# An antibody Fv against a PriB/PriC domain protein

The starting design is an antibody Fv set against a largely helical site on a primosomal replication protein PriB/PriC domain protein from Gammaproteobacteria.

Target: MRLDQIQQMIDKYVEAELAVLEGKSITFNGRNVTRENLAEIRKGREYWEERLSKVQRQQAHQNASGRFKLVRF

Starting design: VH: EVQLQQSGTVLARPGTSVKMSCKASGYTSTNQLIHWVKQRPGQGLEWIGSILPVLGEANYKQKFKGKAKLTAVTSASTAYMEVNSLTNEDSAVYYCTREDSDTFTLYWGQGTLVTVSA VL: DIQMTQTTSSLSASLGDRVTIGCRASQDVSNYLNWYQQKPDGAVRLLIYYASNLASGVPSRFSGSGSGTHFSLTISNLEQEDIGTYFCHQLYETPLTFGSGTKLEIK

Predicted complex (target, then binder):
């Protein structure tokens, strides 16, 4: 999955988390997500953030293999 | 370890709908994408779409928008796909799959055979 | 959409042979390429992930190679259980896409 597609998933979880923390609900595909789902939403966001990090590291490794050196910040 | 158990064979008439299920065991599948794949005899594998079970967010290949509907019930660890307005072109084996978090690969269910005949 | 091409649709080989199955992507998939075996009964099993990593529980006679757009699956010392269809699959972007498959038959 491309980095921008992974970021889109993270953005969906962030949107849901912010809505339920404000005491609102949010609907995806007919499913109503509320404050009762906060723990699941946070775990989902963390999962997709970790996936983003893994893909970034893998792409950095490929670039280093195709180039002499990369400087990480 | 994840096991995906799919619902049984369906014999259906043209113009009807079918809803099939995919139950995960040994693991909660709420954070990972569930993908659905179609395989017709003599044709390759075709991605239908995916769902995020916690949010219920679904994405579809363009040709399947309006044709397939993906849902999930997280408390039952079960994903569903409904295919409407059945024709002979919908006769296929339908696989559910789940992404593996460590390898970015797919675990596959055993498939659900759908046969559409007049 | 990324097209995955397997030019060989079927292969016939003998027990103990070494075979190589190729896969070409229409664009760079950043090594997010997996190899699956589909048994005659329809069961699908992961063999290789990230172009070259052997999946857990898969015999070492399976290996993957290649990068970018050109990838290969090699099966050494063919056994009867290797009968099935082998396909490549990219997980770089949606729509997810698959090679058309290479059916392996044992003489």
């Amino acid at each position: 999955m491309r980095l921008d597609q992974i970021q889109q998933m993270i953005d969906k979880y962030v949107e849901a988390e912010l809505a339920v923390l404000e005491g609102k609900s949010i609907t995806f595909n007919g499913r109503n997500v509320t404050r009762e789902n906060l723990a699941e939403i946070r775990k989902g966001r963390e999962y997709w953030e970790e996936r983003l990090s893994k893909v970034q590291r893998q792409q950095a490794h490929q670039n280093a293999s195709g180039r002499f050196k990369l400087v990480r910040f | 370890e994840v096991q995906l158990q799919q619902s049984g064979t369906v014999l259906a008439r043209p113009g009807t709908s079918v809803k099939m299920s995919c139950k995960a065991s040994g693991y909660t599948s709420t954070n990972q994408l569930i993908h659905w794949v179609k395989q017709r005899p003599g044709q390759g594998l075709e991605w239908i779409g995916s769902i995020l079970p916690v949010l219920g967010e679904a994405n579809y290949k363009q040709k399947f928008k309006g044709k397939a509907k993906l849902t999930a019930v997280t408390s039952a660890s079960t994903a569903y796909m409904e295919v409407n307005s059945l024709t002979n072109e919908d006769s296929a084996v339908y696989y559910c799959t789940r992404e593996d978090s460590d390898t970015f690969t797919l675990y596959w269910g055993q498939g659900t055979l759908v046969t559409v005949s007049a | 959409d990324i097209q995955m091409t397997q030019t060989t649709s079927s292969l016939s080989a003998s027990l103990g042979d070494r075979v190589t199955i190729g896969c070409r992507a229409s664009q760079d998939v950043s090594n997010y390429l997996n190899w699956y075996q589909q048994k005659p009964d329809g069961a699908v099993r992961l063999l290789i992930y990230y172009a070259s990593n052997l999946a857990s529980g898969v015999p070492s006679r399976f290996s993957g190679s290649g990068s970018g757009t050109h990838f290969s699956l090699t099966i050494s010392n063919l056994e009867q259980e290797d009968i099935g269809t082998y396909f490549c699959h990219q997980l770089y972007e949606t729509p997810l896409t698959f090679g058309s498959g290479t059916k392996l038959e044992i003489k």

All structures and outcomes here come from computation, not from experiment. Numbering is sequential along each chain. Binder residues carry VH or VL; all others are the target's.

CDR-H1 lies against G44, Y47 and W48, while CDR-H2 covers M9, K12, Y13 and F28 and hydrogen-bonds to N29 and R31. CDR-H3 meets Y47, R51 and K54. VL tyrosines touch Q58, and CDR-L3 holds the target's N-terminus.

## Step 1

Tighter or looser binding after VH G56→S?

Prediction: Neither, really. The glycine's backbone hydrogen bond to N29 goes, and serine only grazes F28, N29 and R31. New hydrogen bonds from VH T30 to E40 and VH N31 to Y13 may compensate. Glycine stays.

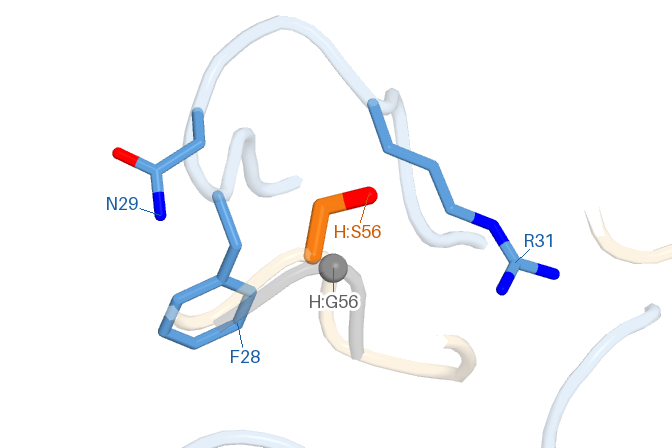
VH G56→S near F28, N29 and R31, with the old side chain gray, the new one orange and target residues blue. Throughout, dashed lines are the polar contacts of just the one model drawn; the text follows the consensus of the predictions, so the two can differ.

## Step 2

Does the VH L33→F variant bind the target more tightly than the running best?

Prediction: No, it binds more weakly. Leucine rests against M1 and W48; phenylalanine trades M1 for M9. VH L52 loses W48 and VH L55 loses K12, suggesting that the ring displaces its neighbours. Leucine stays.

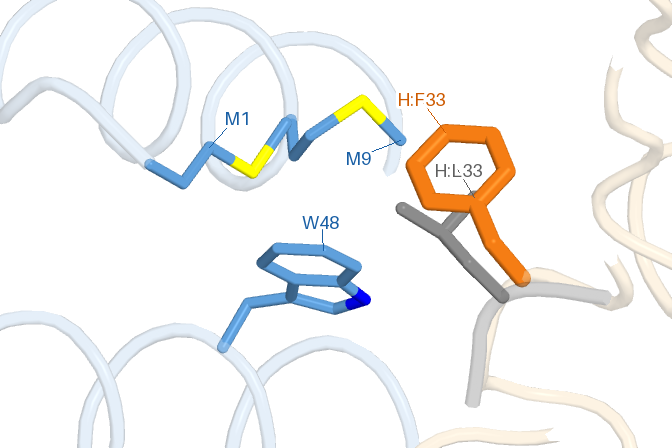
VH L33→F beside M1, M9 and W48.

## Step 3

Suppose we could order VH L33→Y with VL S30→D. Does it bind better or worse than the running best?

Prediction: Worse, and the model cannot place the variant reliably. Tyrosine brings bulk and a hydroxyl to leucine's spot by M1 and W48, while aspartate replaces a serine that skims Q59 and Q62. Either could be responsible, and neither is kept.

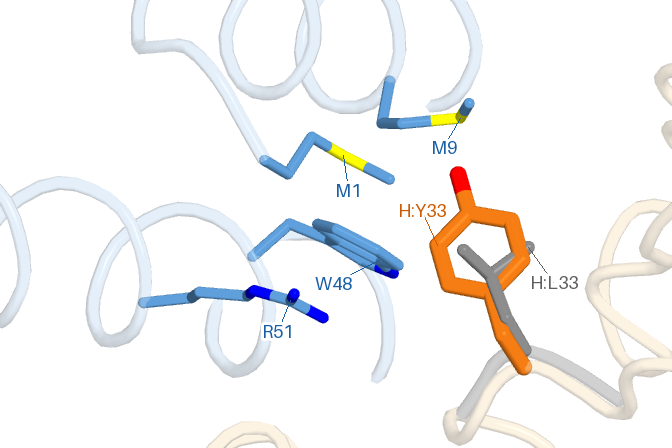
VH L33→Y, overlaid on the earlier pose, with M1, M9, W48 and R51.

## Step 4

Is VH L52→V a good or bad idea for binding?

Prediction: Good; computed affinity rises, making this the running best. Valine keeps leucine's contact with M9 and exchanges W48 for Y13. VH T30 bonds to E40, and VH N31 shifts from Y47 to Y13. Similar contacts appear without benefit in steps 1 and 2, so they cannot fully explain the gain.

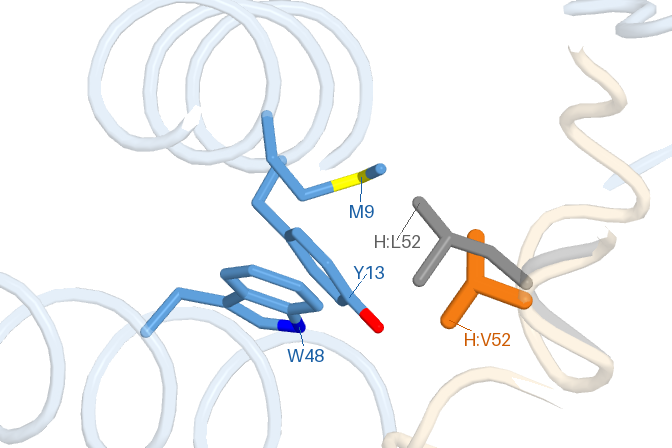
VH L52→V among M9, Y13 and W48.

## Step 5

Would one expect VH L33→E with VH A58→I to bind less well than the running best?

Prediction: Yes, far less well, with no dependable pose. Glutamate puts a charge where leucine covers W48, plausibly a costly burial. Isoleucine enlarges a residue that only brushes N29 and may contribute too. Both are dropped.

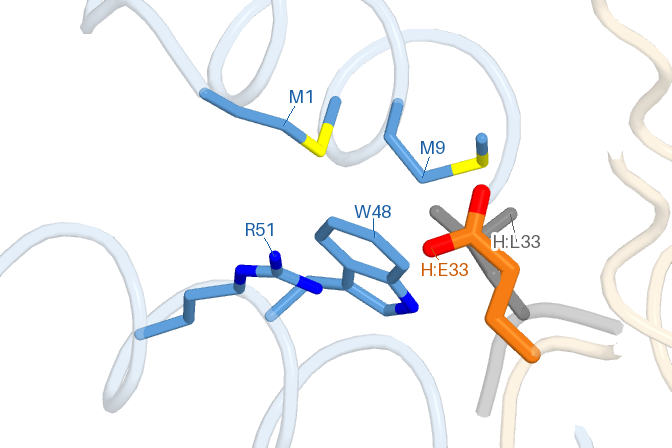
VH L33→E, overlaid on the earlier pose, with M1, M9, W48 and R51.

## Step 6

Tighter or looser after VH L33→Y with VH V54→Q?

Prediction: Much looser, and the binding mode is uncertain. The pair gives up leucine at W48 and a valine that touches Y13 and E40 and bonds to R31 through its backbone. Both sites may prefer nonpolar side chains, but the effects cannot be separated. Neither is kept.

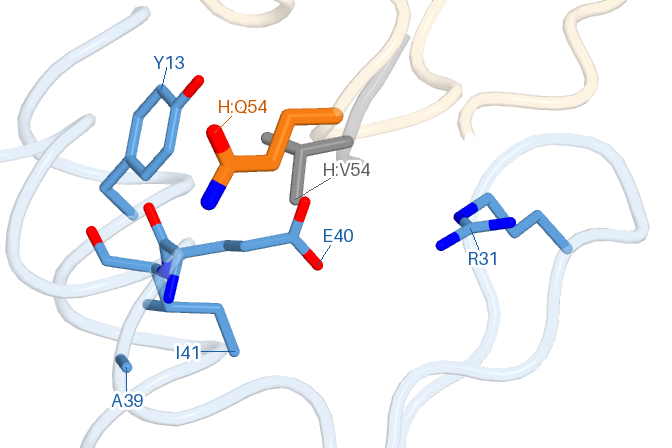
VH V54→Q, overlaid on the earlier pose, with Y13, R31, E40 and I41.

## Step 7

Does VL S30→Y bind more tightly than the running best?

Prediction: Yes, and it becomes the running best. Serine offers a hydrogen bond to Q62; tyrosine lies along Q59, Q62 and N63 and bonds to N63. VL N31 and VL Y50 also engage Q62. A broad ring with a polar tip seems to suit this amide-rich surface.

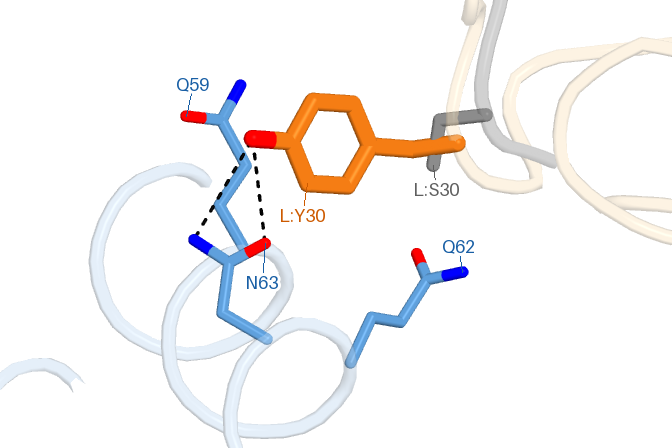
VL S30→Y against Q59, Q62 and N63.

## Step 8

If we order VH L33→R, should it bind better or worse than the running best?

Prediction: Far worse, with no trustworthy placement. This replacement comes alone, so the loss belongs to VH position 33. Long, charged arginine is probably a poor substitute for compact leucine against the ring of W48. Leucine stays.

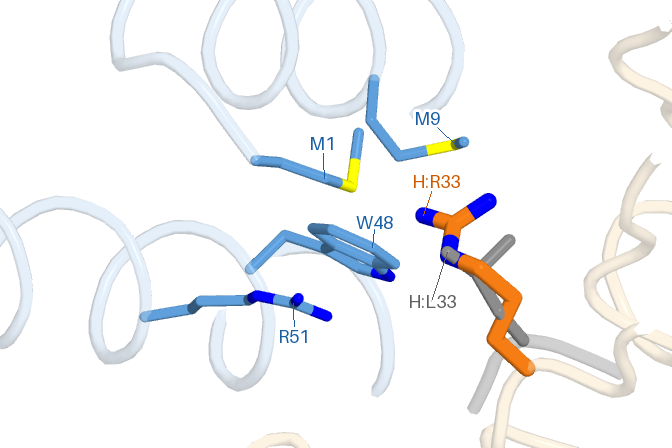
VH L33→R, overlaid on the earlier pose, with M1, M9, W48 and R51.

## Step 9

VH V52→F: good or bad for binding?

Prediction: Neither; binding holds steady. Valine touches M9 and Y13, whereas phenylalanine reaches G44 and Y47. VH V54 gains K43 and VH L55 gains I41, but CDR-H1 loses its bonds to E40 and Y13. The trade appears even, so small size alone does not explain step 4. Valine stays.

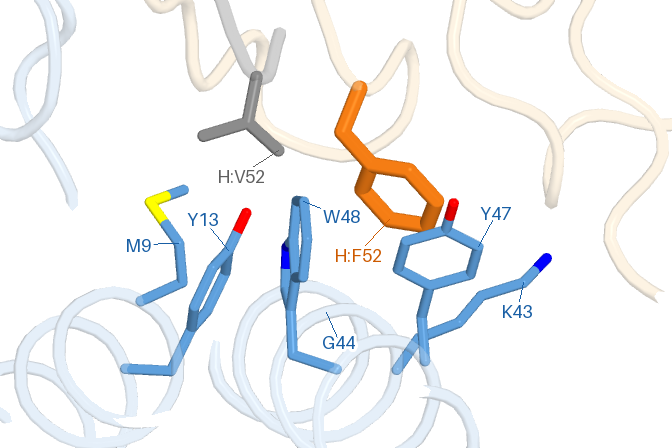
VH V52→F with M9, Y13, G44 and Y47.

## Step 10

Would one anticipate weaker binding from VH V54→L with VL L91→D than from the running best?

Prediction: No, stronger, and both carry forward. Leucine retains the R31 backbone bond and the E40 contact while swapping Y13 for I41. Aspartate preserves the backbone bond to M1. VH T74 gains a bond to R31, though VH T30 loses E40. Reaching nonpolar I41 may help, but neither replacement is tested alone.

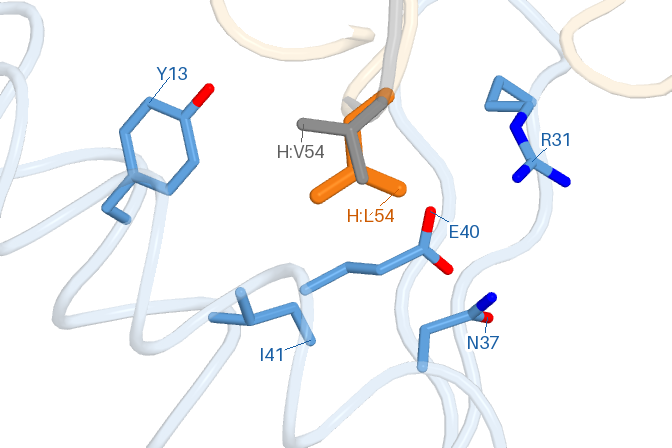
VH V54→L with Y13, R31, E40 and I41.

## Step 11

Tighter or looser after VH I51→Y with VL Y30→D?

Prediction: Much looser. The isoleucine grazes N29 and the original tyrosine rests against Q62, but neither new residue keeps a lasting hold on the target. VH L70 also loses its backbone bond to N29. Removing the ring added in step 7 plausibly accounts for part of the drop. Both are discarded.

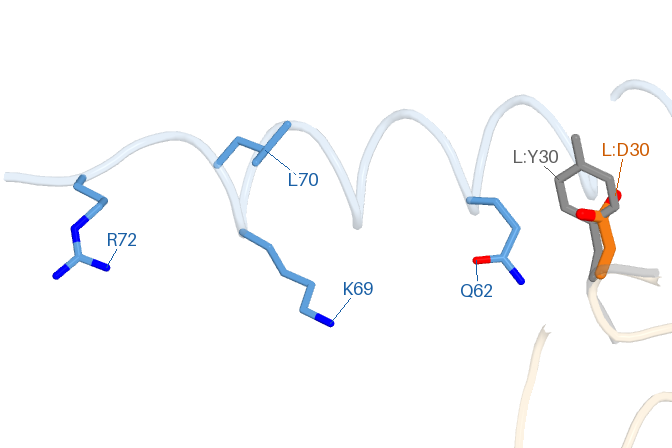
VL Y30→D with Q62, K69, L70 and R72.

## Step 12

Does VH D102→Q with VL T94→V bind more tightly than the running best?

Prediction: No, binding is essentially unchanged. Glutamine keeps aspartate's backbone bond to K54. Valine keeps the backbone bond to Q5 and trades threonine's side-chain bond there for contact with M1. The effects may be small or may cancel. The running best stands.

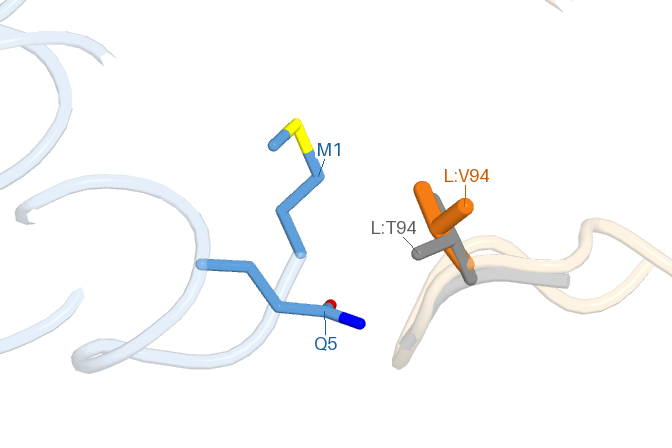
VL T94→V beside M1 and Q5.

## Step 13

Would an order for VH L55→E yield a better or worse binder than the running best?

Prediction: Far worse. Leucine nestles among K12, Y13 and F28. Glutamate gains a salt bridge to K12 and a backbone bond to N29 but abandons both aromatic rings, and VH N31 loses its bonds to E40 and W48. An exposed charge pair apparently cannot repay the lost nonpolar contact. Leucine stays.

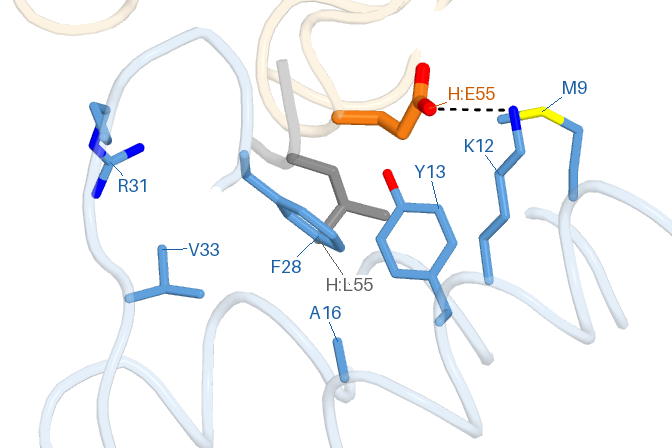
VH L55→E with K12, Y13 and F28.

## Step 14

Is VH L33→F with VL Y30→S a good or bad idea?

Prediction: Bad; binding drops sharply. Phenylalanine adds M1 and M9 to leucine's W48 contact, but VH V52 loses M9 and VH L55 loses K12. Serine fails to maintain tyrosine's contact with Q62. Steps 2 and 7 suggest that both replacements cost something, and neither is kept.

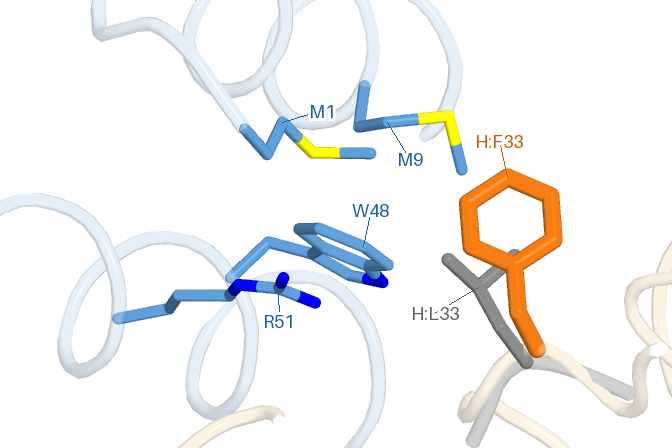
VH L33→F with M1, M9, W48 and R51.

## Step 15

Would one expect VH E57→L with VL T94→V to bind less well than the running best?

Prediction: No, better, and both carry forward. Glutamate touches only K12, while leucine also reaches M9 and F28, extending the nonpolar cluster. Valine again meets M1 and keeps the Q5 backbone bond. Step 12's neutral result points toward leucine as the main contributor, without isolating it.

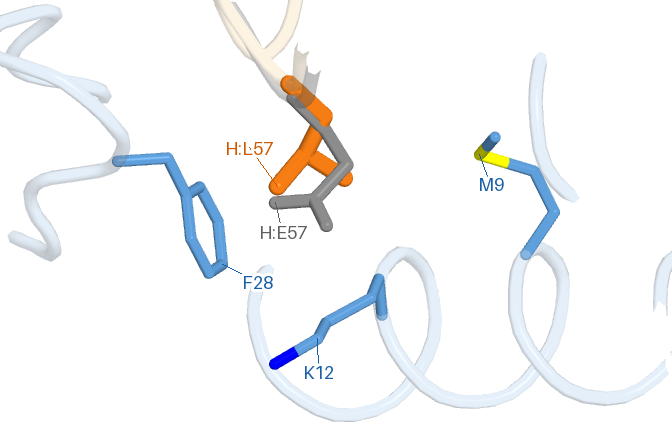
VH E57→L against M9, K12 and F28.

## Step 16

Tighter or looser after VH F104→Q with VL E93→S?

Prediction: Neither. Glutamine preserves phenylalanine's contact with R51 and adds a hydrogen bond to Y47. Serine stays against R2, with a hydrogen bond in place of the salt bridge. These look like even exchanges, and the running best stands.

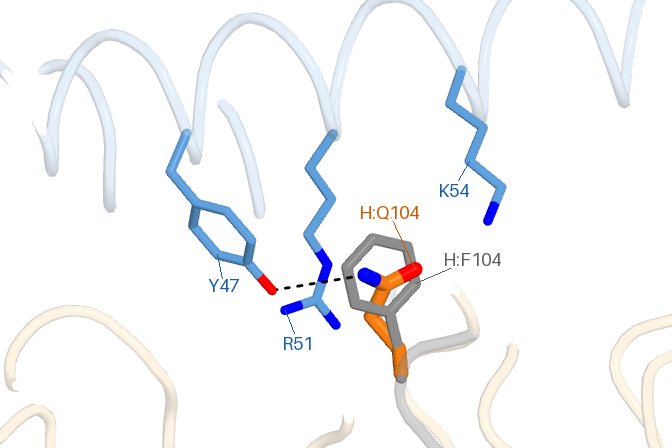
VH F104→Q with Y47, R51 and K54.

## The resulting design

The overall best comes from step 15 and carries VH L52→V, V54→L and E57→L with VL S30→Y, L91→D and T94→V. It is predicted to bind far better than the start, with a confidently modelled interface.

Final design: VH: EVQLQQSGTVLARPGTSVKMSCKASGYTSTNQLIHWVKQRPGQGLEWIGSIVPLLGLANYKQKFKGKAKLTAVTSASTAYMEVNSLTNEDSAVYYCTREDSDTFTLYWGQGTLVTVSA VL: DIQMTQTTSSLSASLGDRVTIGCRASQDVYNYLNWYQQKPDGAVRLLIYYASNLASGVPSRFSGSGSGTHFSLTISNLEQEDIGTYFCHQDYEVPLTFGSGTKLEIK

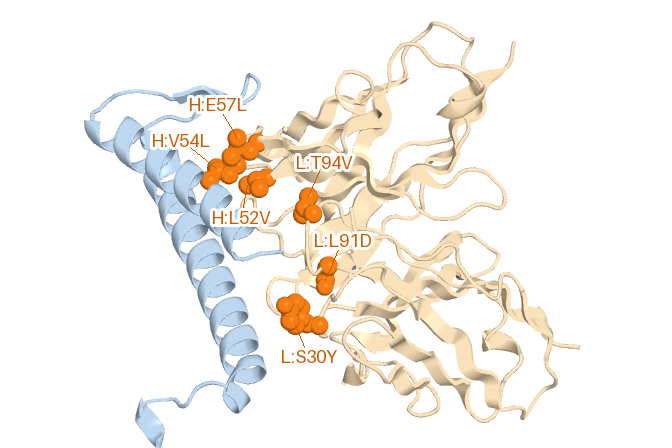
The whole final complex, target pale blue and binder pale orange, with side chains that differ from the start as orange spheres.

## What this target wants

The predictions favor a nonpolar CDR-H2: leucines at VH 55 and 57 over M9, K12, Y13 and F28, leucine at VH 54 reaching I41, and valine or phenylalanine at VH 52. They also favor leucine at VH 33 against W48 and tyrosine at VL 30 against Q62.

Polar contacts surround this core. VH N31 bonds to Y13, VH E99 pairs with R51, and backbone bonds tie CDR-H2 to N29 and R31 and CDR-L3 to M1, R2 and Q5. VH 102 and 104 and VL 93 appear more tolerant, though they are changed only in pairs.

The predictions argue against aromatic or charged residues at VH 33, against shrinking VL Y30, and against giving up the aromatic contacts of VH L55 for a salt bridge to K12.